The antibody Fv in this study covered a sheet of strands on the bacterial copper chaperone CopZ (from Bacteroidota), along with an adjoining loop and both ends of the chain. This surface mixed small hydrophobic side chains with arginines and acidic residues. None of the binders was made or assayed; all structures and binding effects are predictions.

Target: MTTVEIFKTNVCEPRTGQRLIKKLLRHYPEARINFDLEDCDRVLRVEGRLLSSEQIAATLQNEGFECEVLN

Starting Fv: VH: QVQLQESGPGLVKPSETLSLTCAVSGHSISSNAYWGWIRQPPGRGLEWIGSIYHSGSSYTNPSLKSRATISVDTSKNQFSLKLNSVTAADTAVYYCARLHLFKTGIDYWGQGTLVTVSS VL: DIQLTQSPSFLSASVGDRVTIICRASQGVSFILAWYQQKPGKAPKLLIYAASRLQSGVPSRFSGSGSGTEFTLTISSLQPEDFATYYCQQFYSYPFTFGQGTKVEIK

In silico complex, binder last:
């Protein structure tokens, strides 16, 4: 079952976003992952199978960035 | 300003293929969006048919049992729907649409085109 | 598939009334739900996205709330131009599905 997870982050730079996407793709190689860095919440969208919001958040947090489910 | 316009035949015979094209203007189809098709039988509710990303990766509603194919032509800034083996149950207004990835909502709709399946 | 069930299916109200429409999902959809308004002969129009966020150009009398399996669209003071059919739609899981609609009539 393919699902969607949406996160608020503090990622500001496109190159950082690309690097984080590569790291997330290691866990979810078939996922579609996008940042909206122009949004005030610096939104991260992950679409894929068997997603863990905790693992996604931890991946960014381990790199020194904020990441929490957007509501 | 983004505009979407459906085009294609308004009358299709049973067992044939329904074919529609959506022209996108005021915005690149190669953006961070899904490009989708929704239909509405006369006097009835809305049904999501499917969507396509500009890379060509698509998803169609399993309820259509693989009869639907969505394609994209980025050089023409257009995307298309083909629905095979149509019956009277496929008579509907067909909308093309943009699904905003980050809002997760359809923020632009075409005006809709009625397709009637009849002999 | 995630089914969305709207309540009520039909509603009759007077100008100035507070109107509430409920959308219930058969499975959790987080906050990833949108509301649309459709007037006869027109394409639907996005009102609310992400359960509670107002689309640009939509009057502030419209509001949304909820998460998980239950969502509410509220019109704080019904206006004559609010005569329409309202739909919810989830974008959490494929296939994306719509509620059956709620037709709002002005008395």
């Amino acid at each position: 079952m393919t699902t969607v997870e949406i996160f608020k982050t503090n990622v500001c730079e496109p190159r950082t976003g690309q690097r984080l996407i590569k790291k997330l793709l290691r866990h979810y190689p078939e996922a579609r992952i996008n940042f909206d860095l122009e949004d005030c919440d610096r939104v991260l969208r992950v679409e894929g199978r068997l997603l863990s919001s905790e693992q996604i958040a931890a991946t960014l947090q381990n790199e020194g960035f904020e990441c929490e489910v957007l509501n | 300003q983004v505009q979407l316009q459906e085009s294609g035949p308004g009358l299709v015979k049973p067992s044939e293929t329904l074919s529609l094209t959506c022209a996108v203007s005021g915005h690149s189809i190669s953006s961070n969006a899904y490009w989708g098709w929704i239909r509405q039988p006369p006097g009835r509710g809305l049904e999501w048919i499917g969507s396509i990303y500009h890379s060509g990766s698509s998803y169609t509603n399993p309820s259509l049992k693989s009869r639907a194919t969505i394609s994209v032509d980025t050089s023409k800034n257009q995307f298309s729907l083909k629905l095979n083996s149509v019956t009277a149950a496929d008579t509907a207004v067909y909308y093309c649409a943009r699904l905003h990835l980050f809002k997760t909502g359809i923020d632009y709709w075409g005006q809709g085109t009625l397709v009637t399946v009849s002999s | 598939d995630i089914q969305l069930t709207q309540s009520p299916s039909f509603l009759s109200a007077s100008v100035g009334d507070r109107v509430t429409i409920i959308c219930r999902a058969s499975q959790g959809v987080s906050f990833i739900l949108a509301w649309y308004q459709q007037k006869p002969g027109k394409a639907p129009k996005l009102l609310i996205y992400a359960a509670s966020r107002l689309q640009s150009g939509v009057p502030s009398r419209f509001s949304g709330s909820g998460s998980g399996t239950e969502f509410t669209l509220t019109i704080s003071s019904l206006q004559p131009e609010d005569f329409a059919t309202y739909y919810c739609q989830q974008f959490y899981s494929y296939p994306f599905t719509f509620g059956q609609g709620t037709k709002v009539e002005i008395k």

Residues are numbered sequentially along each chain, without an antibody scheme. Binder residues are marked heavy or light. Each candidate was compared with the template, the best design up to that point, which was initially the starting Fv.

Light Tyr94Asp, in CDR-L3, was predicted to weaken binding. The tyrosine had rested against target Thr2 and Glu47 and hydrogen-bonded to the glutamate. Aspartate removed the ring and may have set one negative charge against another, although the candidate could not be positioned reliably.

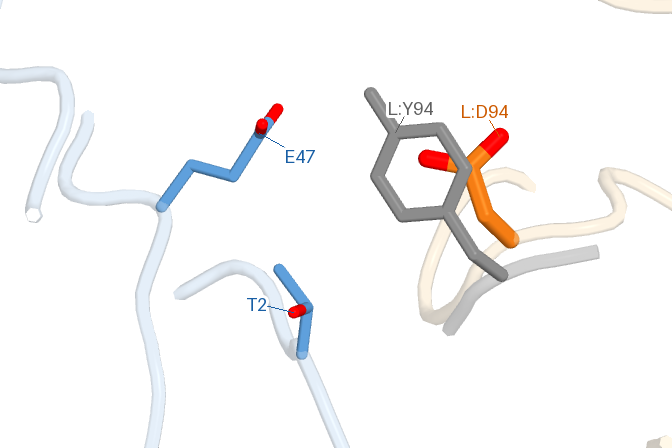
Light Tyr94Asp is overlaid on the template's pose near target Thr2 and Glu47, with the old side chain gray, the new one orange and target residues blue. The close-ups each come from a single predicted structure, whose polar contacts are dashed; the description keeps to bonds found in a majority of the models.

Next door, light Ser93Ala gave a better predicted binder and became the template. Serine's hydrogen bond to the backbone of target Thr2 was exchanged for packing against Met1. An exposed hydrogen bond competes with water, so the small nonpolar contact may have been worth more.

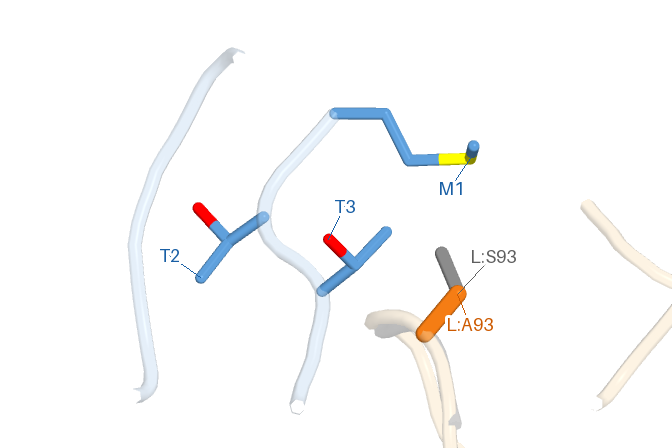
Light Ser93Ala is shown with target Met1, Thr2 and Thr3.

With heavy Phe102Leu, in CDR-H3, the modelled interaction became much weaker. Phenylalanine had spread across target Asn34, Phe35, Asp36, Val43 and Arg45, whereas leucine reached only Asp36 and Val43. Hydrophobicity alone was apparently insufficient where a broad, flat ring had lain.

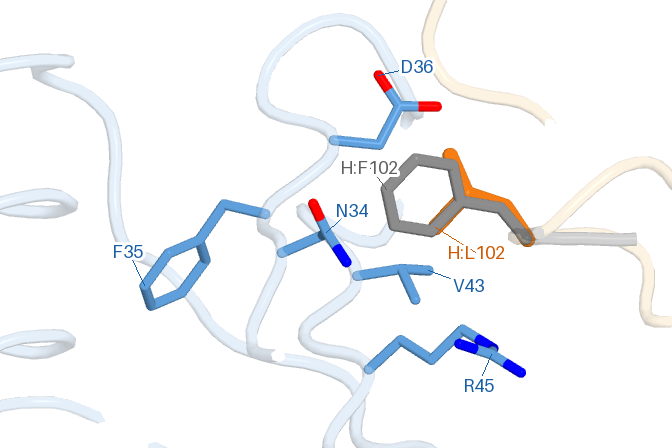
Heavy Phe102Leu is shown with target Asn34, Phe35, Asp36, Val43 and Arg45.

The neighboring substitution, heavy Leu101Asn, was disfavored by the calculation. Asparagine kept leucine's packing and backbone hydrogen bond to target Arg45 and added a side-chain hydrogen bond. Heavy Tyr34 also engaged Arg45, and heavy Ser57 gained a backbone hydrogen bond to target Arg32, while heavy Tyr53 lost its packing there. The new polar contacts perhaps failed to repay the cost of stripping water from an amide.

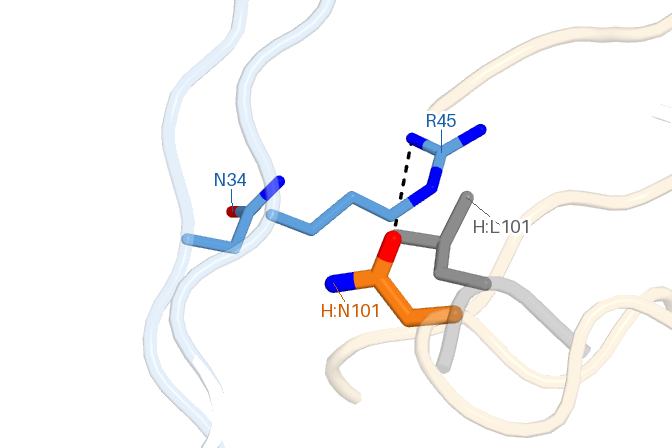
Heavy Leu101Asn is shown with target Asn34 and Arg45.

Heavy Tyr34Trp, in CDR-H1, was expected to be a far weaker binder. Tyrosine had both packed against and hydrogen-bonded to target Arg32 and Glu47. The larger indole may not have fitted between these charged side chains, but no dependable model of the complex emerged to confirm this.

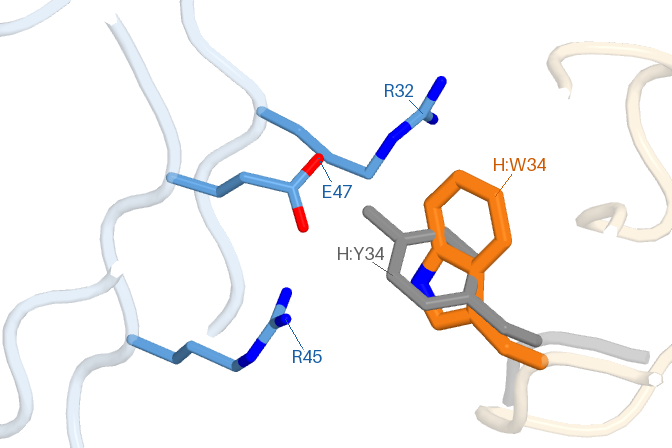
Heavy Tyr34Trp is shown with target Arg32, Arg45 and Glu47.

In CDR-L1, light Ile32Phe was predicted to weaken binding. The ring extended isoleucine's contact with target Val4 to include Ile6, but the salt bridge between light Arg53 and target Asp41 disappeared. Extra bulk may have bought local packing at the expense of the fit elsewhere.

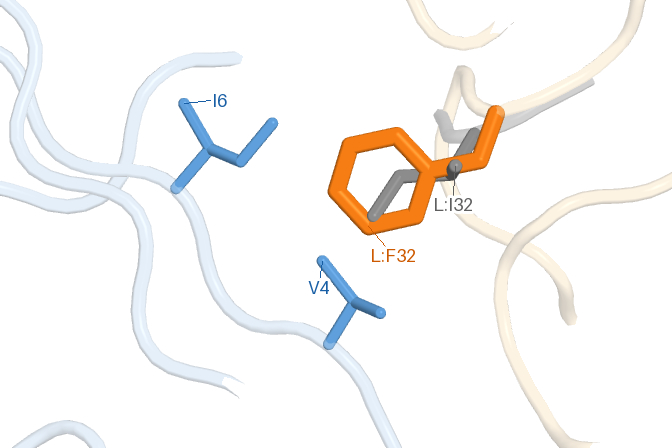
Light Ile32Phe is shown with target Val4 and Ile6.

Heavy Asn32Ser, in CDR-H1, left predicted binding essentially unchanged, and the template was kept. Asparagine had hydrogen-bonded to target Asn34, which the shorter serine only grazed. That bond evidently contributed little.

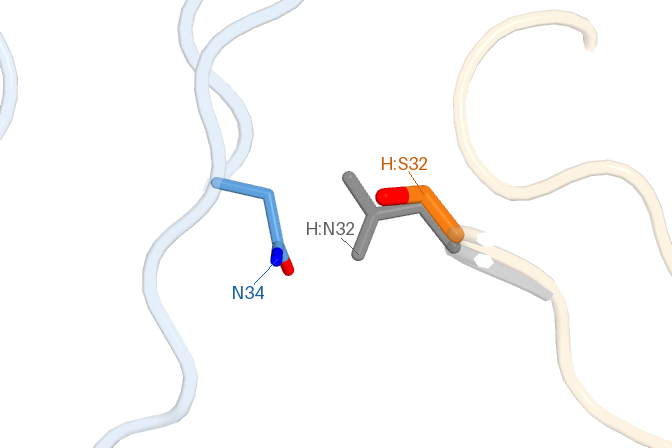
Heavy Asn32Ser is shown with target Asn34.

Light Tyr92Ser, in CDR-L3, produced a poorer predicted binder. The backbone-to-backbone hydrogen bond with target Val4 survived, but the ring's packing on Thr3 was lost. A new contact between light Ile32 and target Ile6 did not appear to compensate.

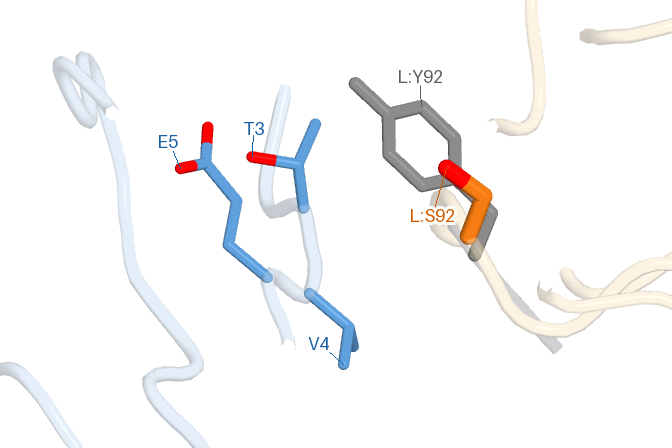
Light Tyr92Ser is shown with target Thr3, Val4 and Glu5.

The calculation strongly disfavored light Arg53Leu, in CDR-L2. Arginine had formed a salt bridge with target Asp41, which a shorter, uncharged leucine could not supply. This suggested an important charge pair, though the candidate's placement was too uncertain to reveal its contacts.

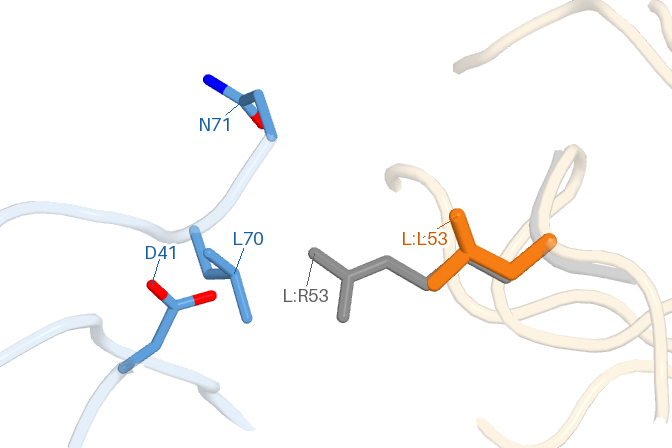
Light Arg53Leu is shown with target Asp41, Leu70 and Asn71.

Light Phe31Ser, in CDR-L1, made no appreciable difference to the modelled interaction and was not adopted. Phenylalanine had lain against target Ile6, Leu70 and Asn71, while serine merely brushed Asn71. Light Ile32 picked up contact with Ile6, possibly offsetting the missing ring.

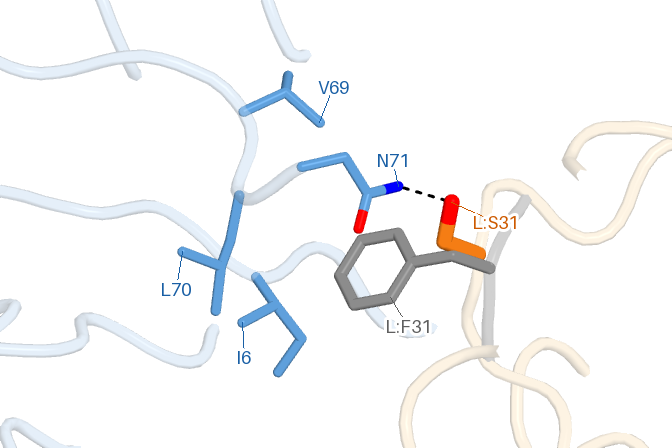
Light Phe31Ser is shown with target Ile6, Val69, Leu70 and Asn71.

Light Ser30Arg, in the same loop, was predicted to strengthen binding and joined light Ala93 in the template. Serine had made no persistent contact, but the long, positive arginine reached target Glu5 and formed a salt bridge. That pairing seemed to outweigh the accompanying withdrawal of light Phe31 from target Ile6 and Leu70.

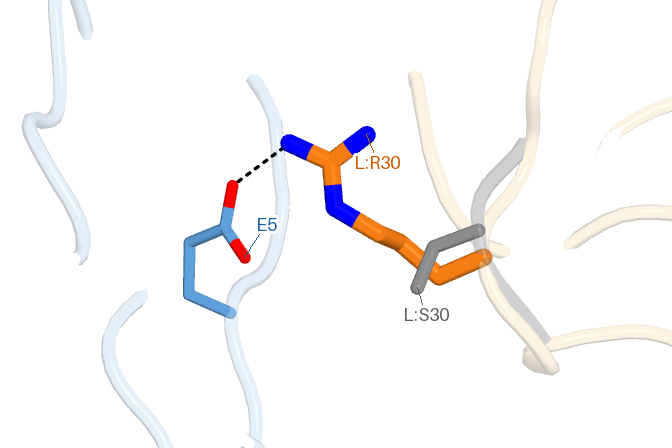
Light Ser30Arg is shown with target Glu5.

Light Tyr92Leu was expected to be a much weaker binder. In this template the tyrosine packed on both Thr3 and Val4 of the target; leucine retained only the backbone hydrogen bond to Val4. Light Ile32 also lost Val4, and light Arg53 lost its salt bridge to target Asp41. Since neither serine nor leucine could stand in, the ring probably helped seat the light chain.

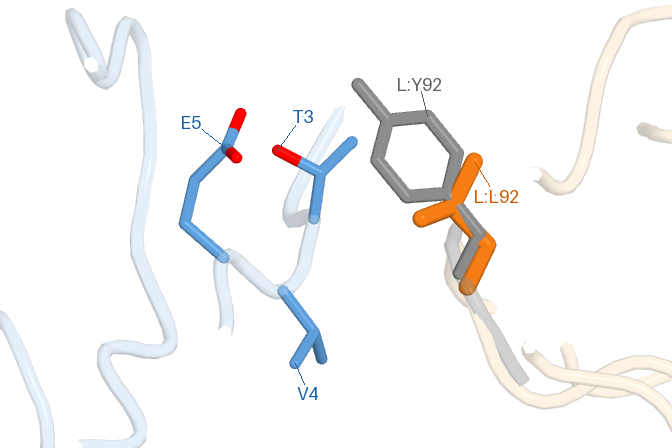
Light Tyr92Leu is shown with target Thr3, Val4 and Glu5.

Light Phe31Ser, tried again with light Arg30 present, was favored by the calculation and carried forward. By then the phenylalanine touched only target Asn71, a contact that serine preserved, and heavy Leu101 gained packing on target Asn34. The ring may have had little left to offer, although the contacts did not fully explain the gain. The same substitution had been neutral in the earlier template, so its predicted value depended on its neighbors.

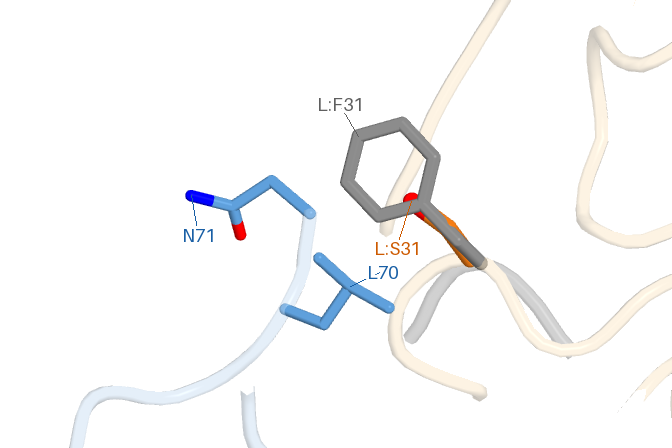
Light Phe31Ser is shown with target Leu70 and Asn71.

The modelled interaction grew weaker with light Ile32Val. Isoleucine now covered target Val4 and Ile6, whereas valine, one carbon smaller, scarcely reached Ile6. Light Tyr92 gained packing on target Glu5 without making up the difference. Taken with the phenylalanine result, this suggested a hydrophobic site with a narrow tolerance for size.

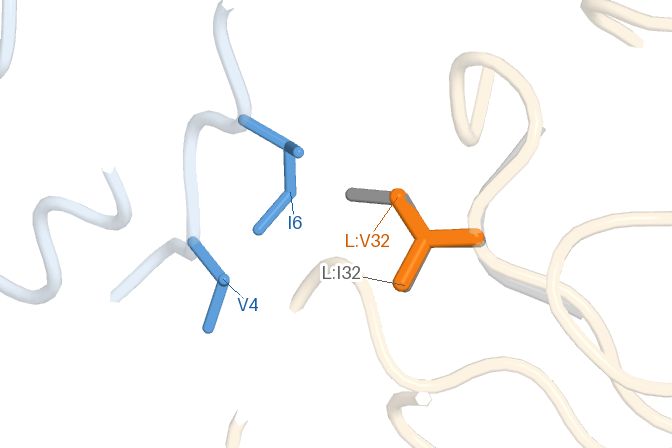
Light Ile32Val is shown with target Val4 and Ile6.

Heavy Tyr34Asp was a better predicted binder and replaced the template. Tyrosine's packing and hydrogen bonds with target Arg32 and Glu47 gave way to a salt bridge with Arg32, despite the nearby like charge of Glu47. Heavy Tyr59 and Thr104 gained packing on target Thr2 and Ile6, respectively, while heavy Leu101 lost target Asn34 and light Ile32 lost target Val4. Set beside tryptophan, the result implied that charge pairing suited this position better than aromatic bulk.

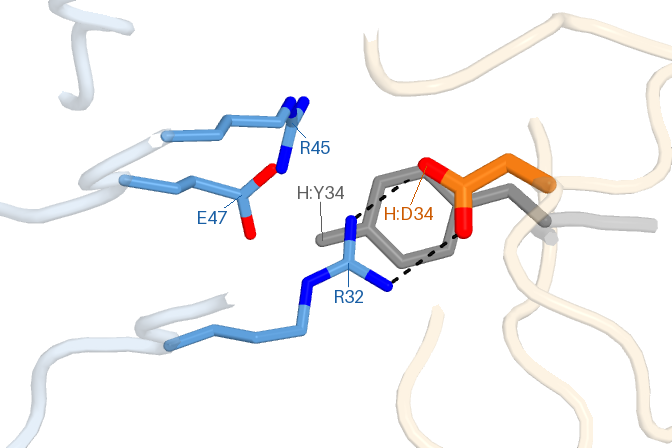
Heavy Tyr34Asp is shown with target Arg32, Arg45 and Glu47.

That candidate was the best overall, combining heavy Tyr34Asp with light Ser30Arg, Phe31Ser and Ser93Ala. It was predicted to bind far more strongly than the starting Fv, and its interface was modelled with confidence.

Final Fv: VH: QVQLQESGPGLVKPSETLSLTCAVSGHSISSNADWGWIRQPPGRGLEWIGSIYHSGSSYTNPSLKSRATISVDTSKNQFSLKLNSVTAADTAVYYCARLHLFKTGIDYWGQGTLVTVSS VL: DIQLTQSPSFLSASVGDRVTIICRASQGVRSILAWYQQKPGKAPKLLIYAASRLQSGVPSRFSGSGSGTEFTLTISSLQPEDFATYYCQQFYAYPFTFGQGTKVEIK

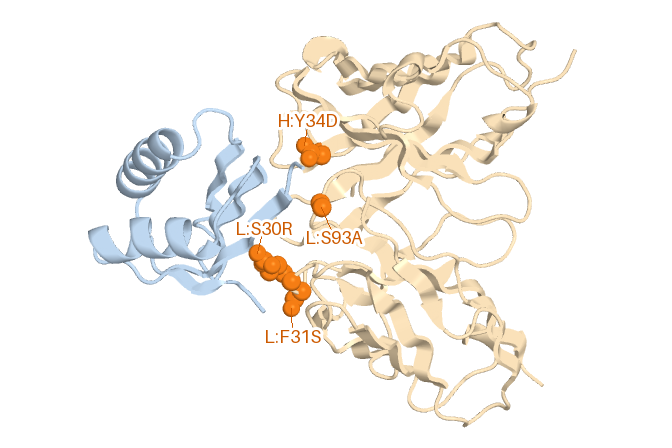
The final complex is shown with the target pale blue, the binder pale orange and the substituted side chains as orange spheres.

On this face of CopZ, the predictions favored aromatic packing combined with well-placed complementary charges. The preferred rings were heavy Phe102 across the patch from target Asn34 to Asp36, Val43 and Arg45; light Tyr92 on target Thr3 and Val4; and light Tyr94 beside target Thr2 and Glu47. The favored charges were light Arg30 for target Glu5, light Arg53 for target Asp41, and heavy Asp34 for target Arg32. Nonpolar side chains of suitable size completed the fit: heavy Leu101 against target Arg45, light Ile32 near target Val4 and Ile6, and light Ala93 at target Met1. Serine was preferred at light 31 once light Arg30 was present, and was tolerated at heavy 32.

The calculations argued against replacing those three rings with the smaller residues tried, removing the charge at light 53, enlarging heavy 34, or resizing light 32 in either direction. Extra hydrogen bonds were no guarantee of stronger predicted binding, and an acid near target Glu47 was favored only where it also paired with target Arg32.